Biochemist: A phenylalanine on a helix marks this site on the target, Entamoeba glucosamine 6-phosphate N-acetyltransferase.

The target sequence is: MTSICSVTTSLPILNNVKFRVLEKEDYKKGISNILSELTNCEITEERFNIVFDEMQKSGRYNVIVGEDNNGKIVVTGTLLIERKFIHCGGLVGHIEDIVVTNSRRKEGLGKALIQKLIQIGKEKGCYKIVLDCQDGVKQFYEKCGIHYKDNCMAIYFNK

The starting nanobody is: EVQLLESGGGEVQPGGSLRLSCAASGFTLDNYYMSWYRQAPGKQREWVSIIYTDGDTYYAESVKGRFTISRDNAKNTLYLQMSSLRAEDTAVYYCARYNSGFIYSRPHGPLIYWGQGTLVTVKP

The two are predicted to dock like this:
């Protein structure tokens, strides 16, 4: 058996959930509900379509969803690819906005999604992948091969 | 309504032990990552320990080997068993539920529901 990162890139279906790229029609499959579990804001379909078109035009967003056998989105996450001048014009992948719907959390879907995003980052030529997380979840990411590096600093303009 | 009610704090001598309890209501405790945080006077709130939905537990390095997080799902109650207490463990301890159980990322990450806190004082 190869490393866990190599093995997980070959697991497209887990517990009857298929991982794929977000489509505009996914709004009707519950994407706003699952994203509201992450923050206190339910995005409207009108706003979703605007954001979707912006993300598609930029070409920098890899939004992955997991769809169950009933056509509902039960997991999602984003890999944002940043172009840099350093590292001779290198690419950095940023993992963002990971959520598994409340009813499906004991099934390993979060780990499978992270591993898929890591593979996409490798395939796109990123020299590293980064994310920020709460202290309590560091061990989850360590098991996915993502290691503690340094602190996150932030300023918030909307209290 | 989600509520977290901590108890079990108090004064203790160095090397002593305390068990903190957090009674949860309004949700099923083992469907969420549950955590303990603490805040010493004049300091920022810091993570202490967490129990994952699958039962795996993790600890801040400063408390590893001295503190044990656990839960009783029948009582919907989270516990923190503290032993070999030191003066630097003096703090208000908070029970926390990670909203959505979830796991990741960005400085505005998932909402955390906090309890009111219980004071632990370790005498110098």
């Amino acid at each position: 058996m190869t490393s866990i990162c190599s093995v997980t890139t070959s697991l497209p279906i887990l517990n009857n959930v298929k991982f794929r790229v977000l489509e505009k029609e996914d709004y009707k499959k519950g994407i706003s509900n699952i994203l509201s579990e992450l923050t206190n804001c339910e995005i409207t379909e009108e706003r979703f379509n605007i954001v979707f078109d912006e993300m598609q035009k930029s070409g920098r967003y890899n939004v992955i969803v997991g769809e169950d056998n009933n056509g509902k989105i039960v997991v999602t996450g984003t890999l944002l690819i940043e172009r840099k001048f350093i590292h001779c014009g290198g690419l950095v992948g940023h993992i963002e906005d990971i959520v598994v719907t409340n009813s499906r959390r004991k099934e390993g879907l979060g780990k499978a999604l992270i591993q898929k995003l890591i593979q996409i980052g490798k395939e796109k030529g990123c020299y590293k992948i980064v994310l920020d997380c709460q202290d309590g979840v560091k061990q989850f990411y360590e098991k996915c091969g993502i290691h503690y590096k340094d602190n996150c600093m932030a300023i918030y303009f909307n209290k | 309504e989600v509520q977290l009610l901590e108890s079990g704090g108090g004064e203790v001598q160095p090397g002593g032990s305390l068990r903190l309890s957090c009674a949860a209501s309004g949700f099923t405790l083992d469907n969420y990552y549950m955590s303990w945080y603490r805040q010493a006077p004049g300091k920022q709130r810091e993570w202490v320990s967490i129990i994952y939905t699958d039962g795996d537990t993790y600890y801040a390095e400063s408390v590893k080997g001295r503190f044990t997080i656990s839960r009783d799902n029948a009582k919907n109650t989270l516990y923190l068993q503290m032993s070999s207490l030191r003066a630097e463990d003096t703090a208000v301890y908070y029970c926390a539920r990670y909203n959505s159980g979830f796991i990741y990322s960005r400085p505005h990450g998932p909402l955390i529901y906090w309890g009111q806190g219980t004071l632990v004082t370790v005498k110098p």

Structural biologist: That residue is the target's Phe140, numbering each chain sequentially rather than by an antibody scheme. Every structure and effect here is computed, not measured.

Biochemist: In the binder's CDR3, Tyr98 rests against target Gln134 and Val137. What's the likely effect of Y98R?

Structural biologist: Likely a large loss in binding, with no reliable pose. A flexible, charged arginine probably replaces the ring's packing poorly.

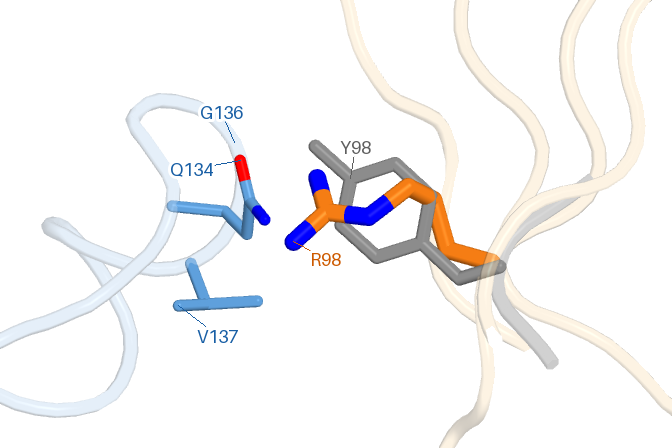
Y98R on the earlier pose, with the old side chain gray, the new orange, and target Gln134, Gly136 and Val137 blue. Here and below, any dashes link polar atoms that lie close in one sampled model; the text goes by what most predictions agree on, which may be fewer bonds.

Biochemist: CDR3's Pro107 touches target Cys152, and its backbone hydrogen-bonds to Tyr156. Would I regret ordering P107D?

Structural biologist: No, predicted binding improves, so it carries forward. Asp107 only grazes Tyr156, but binder Phe102 gains contacts with target Ile98 and Tyr141. Removing proline may let the loop resettle.

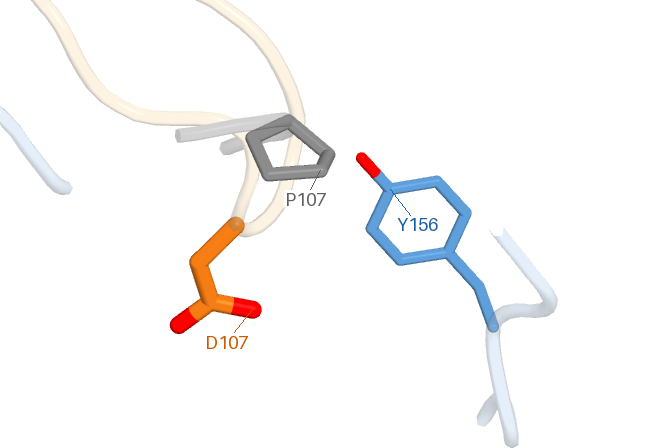
P107D beside target Tyr156, with the old binder laid onto the new pose.

Biochemist: Binder Tyr33 meets target Val137, Phe102 meets Ile98 and Phe140, and Tyr104 meets Ile95 and Leu131. Would Y33W, F102K and Y104S together hurt the grip?

Structural biologist: Yes, predicted binding falls below the best design so far. Trp33 adds Phe140, but Lys102 moves to Glu37 and Leu38, and Ser104 makes only glancing contacts. Losing Phe102's hydrophobic packing may contribute.

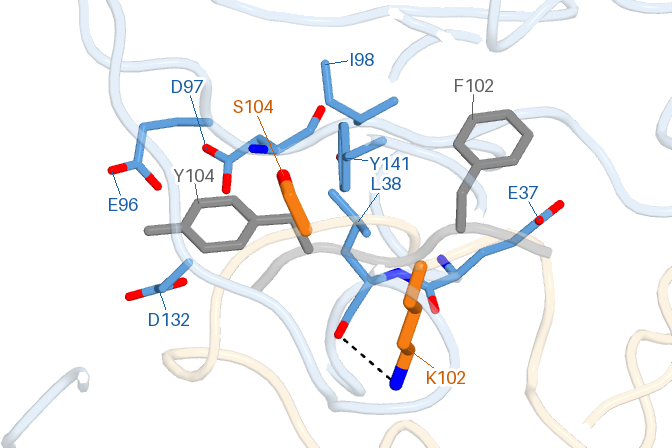
Y104S and F102K near target Glu37, Leu38, Ile98 and Tyr141.

Biochemist: CDR2's Tyr58 lies against target Gln139 and hydrogen-bonds to Lys143. What's the verdict on Y58K?

Structural biologist: Unfavorable: far weaker predicted binding, and no dependable pose. Lysine may be repelled by Lys143.

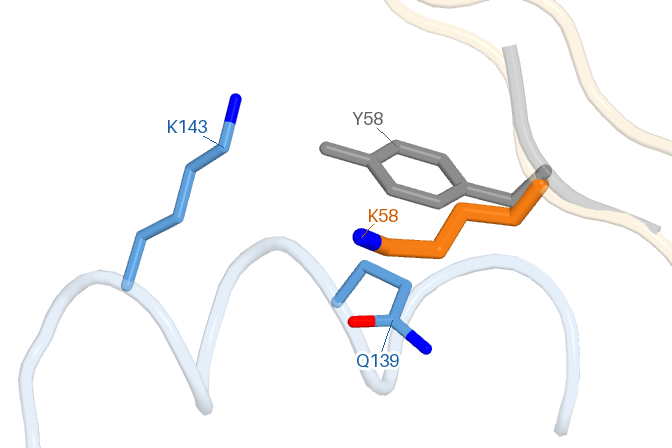
Y58K on the earlier pose, near target Gln139 and Lys143.

Biochemist: In CDR3, Asn99 hydrogen-bonds to target Glu37 and Arg105, Arg106 contacts Cys152 and Tyr156, and Asp107 grazes Tyr156. Do N99H, R106H and D107Y weaken the interaction?

Structural biologist: Yes, in the prediction. His99 keeps Glu37, His106 bonds to Asp132, and Tyr107's backbone bonds to Tyr156. Binder Phe102 loses target Phe140, so lost packing may outweigh these bonds.

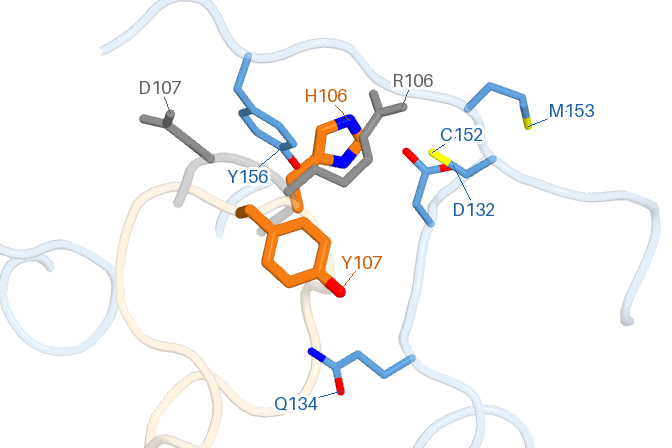
R106H and D107Y near target Asp132, Cys152 and Tyr156.

Biochemist: CDR2's Ile50 sits against target Gly136. What should I expect from I50H?

Structural biologist: Likely a large loss in binding; the pose becomes uncertain. Glycine allows a close approach, which may leave no room for a polar ring.

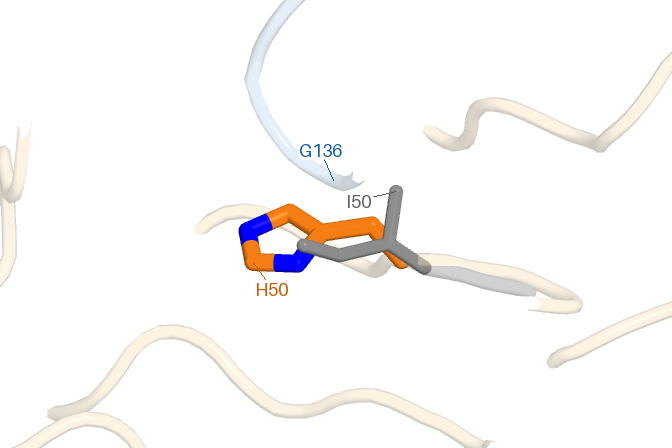
I50H beside target Gly136.

Biochemist: Binder Tyr52 hydrogen-bonds to the target backbone at Gly136 and Phe140, Thr53 touches Lys106, and Asn99 bonds to Glu37 and Arg105. Would I regret Y52R, T53I and N99S?

Structural biologist: Probably; predicted binding gets far worse, without a credible pose. Losing the tyrosine's bonds is one plausible cause, though the mutations aren't separated.

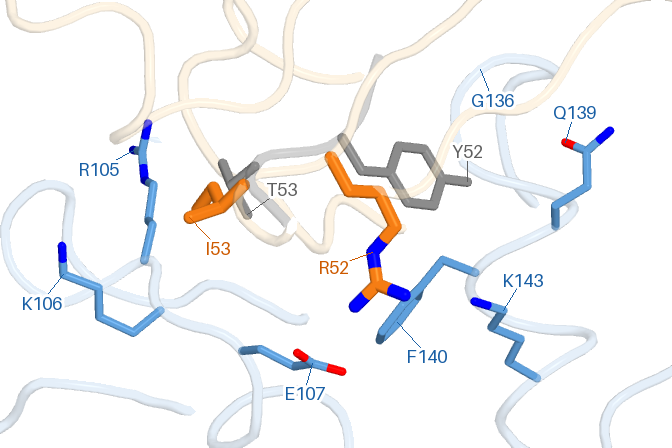
Y52R and T53I near target Lys106, Gly136 and Phe140.

Biochemist: In CDR3, Ser100 brushes target Arg105, Ile103 touches Leu38, and Pro110 touches Gln134. Would S100G, I103V and P110G hurt the grip?

Structural biologist: No, they're predicted to improve it, and all are kept. Gly100 bonds backbone to backbone with target Glu37, Val103 nestles among Ile95, Glu96, Ile98 and Tyr141, and Gly110 skims Leu38. The glycines may let the loop bend into a better fit.

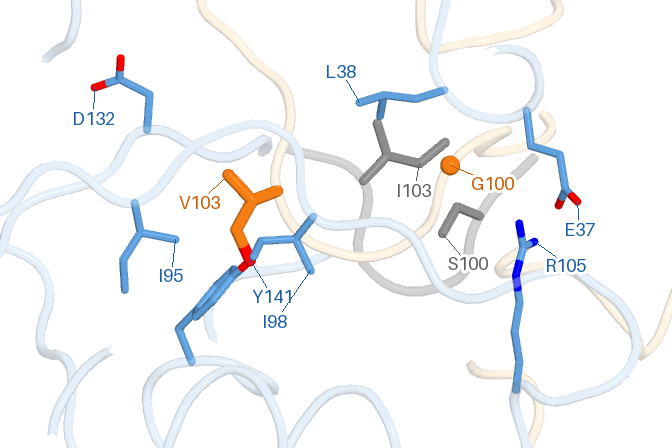
I103V and S100G near target Glu37, Ile95, Ile98 and Tyr141.

Biochemist: Binder Tyr58 contacts target Gln139 and Lys143, Gly100 holds Glu37, and Leu111 covers Leu38 and Thr39. What's the verdict on Y58S, G100Q and L111S?

Structural biologist: Unfavorable: much weaker modelled binding, with no trustworthy pose. The small serines probably strip packing from separate patches.

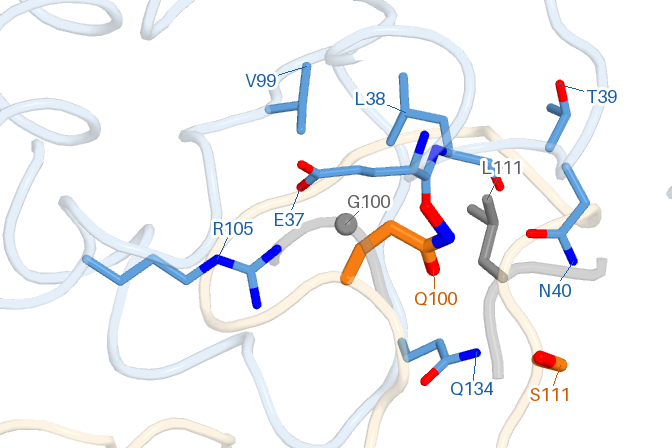
G100Q and L111S near target Glu37, Leu38 and Thr39.

Biochemist: Binder Asp107 now leans on target Tyr156, with Gly100 still on Glu37 and Leu111 on Leu38. Do G100Y, D107R and L111E weaken the interaction?

Structural biologist: Yes, it's predicted to weaken. Tyr100 lies against target Glu37 and Arg105, but Arg107 and Glu111 hardly reach their partners. Glutamate probably suits the greasy Leu38 poorly.

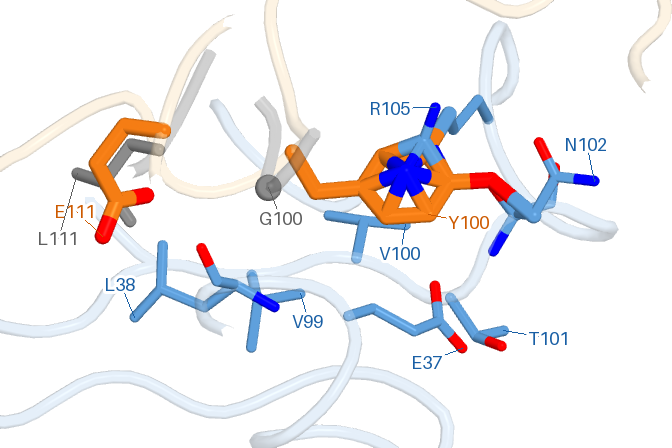
G100Y and L111E near target Glu37, Leu38 and Arg105.

Biochemist: Binder Tyr104 now touches target Gln134, with Gly100 and Leu111 as before. What's the likely effect of G100L, Y104I and L111W?

Structural biologist: Likely a loss in binding. Leu100 contacts target Glu37 without the backbone bond, Ile104 reaches Ile98, Leu131 and Tyr141, and Trp111 leaves Leu38 and Thr39. The added packing apparently doesn't cover those losses.

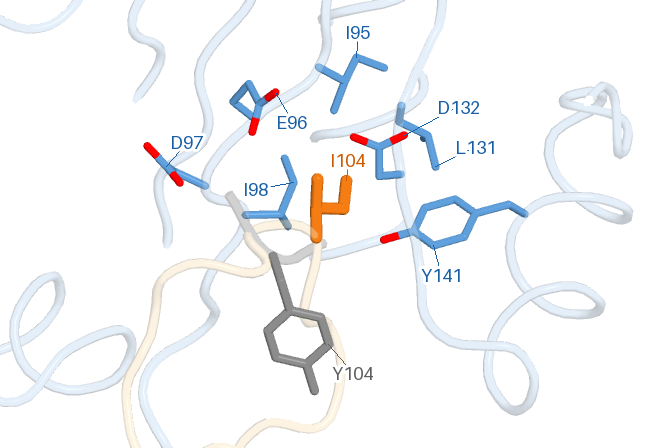
Y104I near target Ile98, Leu131 and Tyr141.

Biochemist: The backbones of binder Asn31 and Gly100 bond to target Arg105 and Glu37 respectively, while binder Ser105 has no stable partner. Would I regret N31E, G100L and S105A?

Structural biologist: Probably; computed binding gets worse. Glu31 only brushes target Arg105, Leu100 rests against it, and Ala105 skims Asp132 and Cys152. Losing both backbone bonds may be the cost.

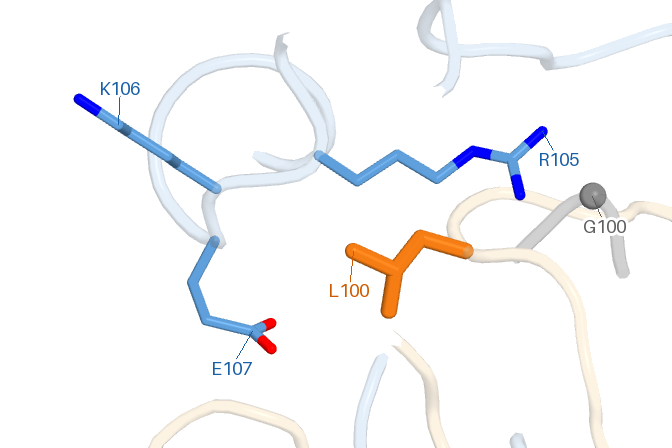
G100L near target Arg105, Lys106 and Glu107, with the old binder laid onto the new pose.

Biochemist: Binder Thr53 touches target Lys106, Tyr58 bonds to Lys143, and Asn99 bonds to Arg105. Would T53S, Y58F and N99L hurt the grip?

Structural biologist: Yes, it's expected to loosen. Ser53 keeps Lys106, Phe58 keeps Gln139, and Leu99 meets Glu37 and Leu38. Both hydrogen bonds disappear, which may matter; phenylalanine lacks the hydroxyl to offer Lys143.

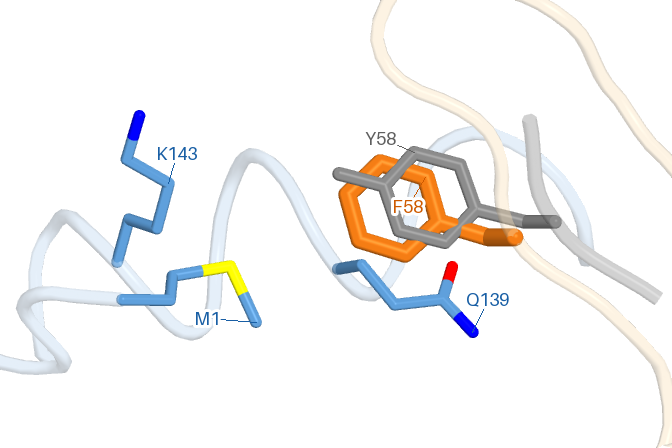
Y58F near target Gln139 and Lys143.

Biochemist: In CDR3, Tyr104 contacts target Gln134, Asp107 contacts Tyr156, and Gly110 skims Leu38. What's the verdict on Y104K, D107P and G110P?

Structural biologist: Unfavorable: weaker predicted binding. Lys104 and Pro110 touch the target only lightly, and Pro107 finds no lasting partner. Restoring the prolines may stiffen the loop unhelpfully.

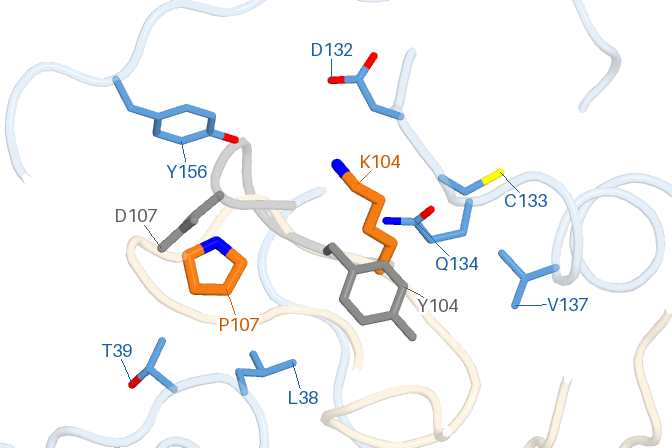
Y104K and D107P near target Asp132, Gln134 and Tyr156.

Biochemist: Binder Tyr52 lies against target Gln139 and Phe140 while bonding to the backbone nearby. Does Y52L alone weaken the interaction?

Structural biologist: Yes, as modelled. Leu52 scarcely reaches Phe140, and binder Asp56 and Tyr58 lose their bonds to target Lys143. The tyrosine's ring and hydroxyl seem to position the rest of CDR2.

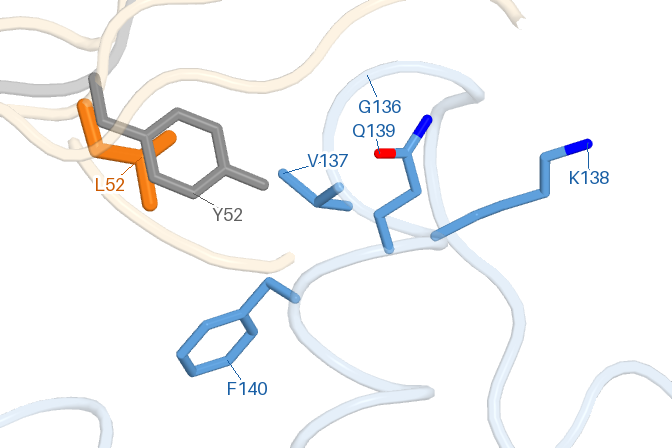
Y52L near target Gly136, Gln139 and Phe140.

Biochemist: Binder Gly100 bonds to target Glu37, Val103 sits among Ile95, Glu96, Ile98 and Tyr141, and binder Ser105 remains unpartnered. What's the likely effect of G100P, V103L and S105K?

Structural biologist: Likely a loss in binding. Pro100's backbone bonds to target Arg105 instead, Leu103 shifts from Ile95 toward Phe140, and Lys105 merely skims Asp132. Proline may restrict a bend that glycine permits.

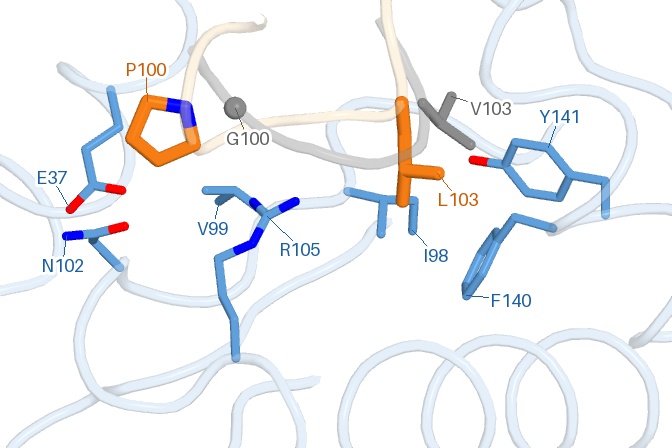
V103L and G100P near target Glu37, Ile98, Arg105 and Phe140.

Biochemist: Binder Thr53 touches target Lys106, Gly101 grazes Arg105, and Tyr104 touches Gln134. Would I regret T53P, G101L and Y104S?

Structural biologist: No, predicted binding improves, making this the best design so far. Pro53 contacts target Arg105 and Lys106, while Ser104 just brushes Asp132. Leu101 settles among target Ile98, Val137 and Phe140 and bonds backbone to backbone with Ile98. Filling that hydrophobic patch plausibly helps, although this round doesn't isolate it.

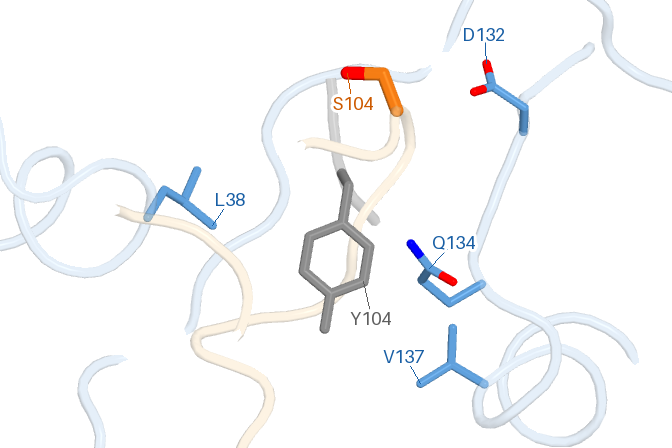
Y104S near target Leu38, Asp132, Gln134 and Val137.

Biochemist: Binder Tyr52 holds target Gly136 and Phe140, Val103 now contacts Ile95, Leu131 and Asp132, and binder Gly109 has no regular partner. Would Y52D, V103E and G109T hurt the grip?

Structural biologist: Yes, predicted binding drops sharply. Asp52 only grazes target Lys143, Glu103 lands beside the acidic Glu96 and Asp97, and Thr109 stays unpartnered. Charge repulsion and the missing tyrosine probably both contribute.

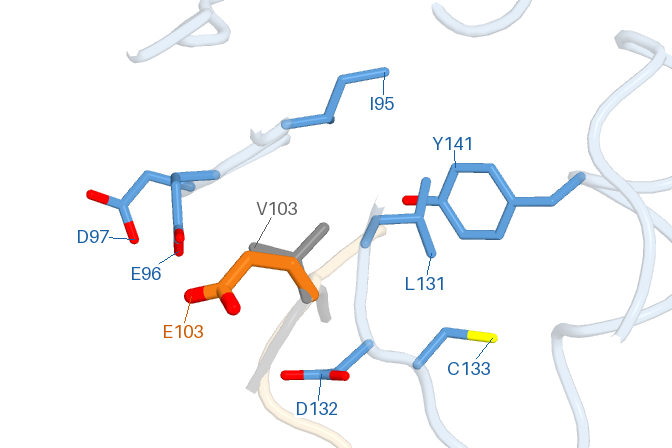
V103E near target Ile95, Glu96, Asp97 and Leu131.

Biochemist: Which design comes out best overall?

Structural biologist: The one carrying T53P, S100G, G101L, I103V, Y104S, P107D and P110G. It's predicted to bind far better than the start, with a confidently modelled interface.

Its sequence is: EVQLLESGGGEVQPGGSLRLSCAASGFTLDNYYMSWYRQAPGKQREWVSIIYPDGDTYYAESVKGRFTISRDNAKNTLYLQMSSLRAEDTAVYYCARYNGLFVSSRDHGGLIYWGQGTLVTVKP

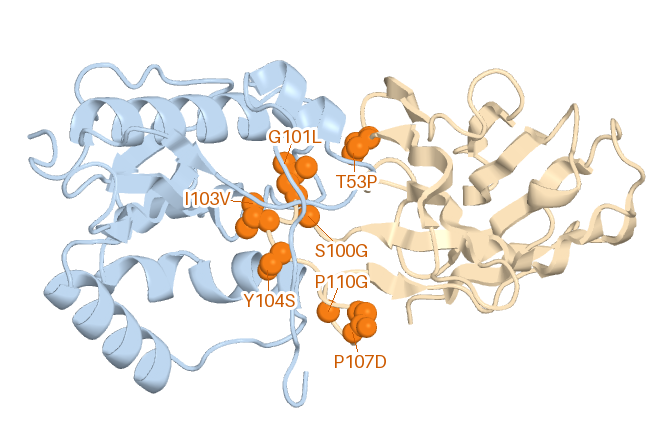
The final complex, with the target pale blue, the binder pale orange, and side chains that differ from the start as orange spheres.

Biochemist: What does this target want from a binder?

Structural biologist: The predictions favor close packing around target Gly136, Val137 and Phe140, supplied by binder Ile50, Tyr52 and Tyr98, with Tyr58 and an acidic Asp56 engaging target Lys143. In CDR3, they favor aliphatic side chains at 101, 103 and 111, glycine at 100, and freedom from proline at 107 and 110, though most of that evidence comes from combined mutations. They disfavor positive charges at binder 58 and 98, histidine at 50, replacing Tyr52, and probably an acid at 103, beside the target's Glu96 and Asp97.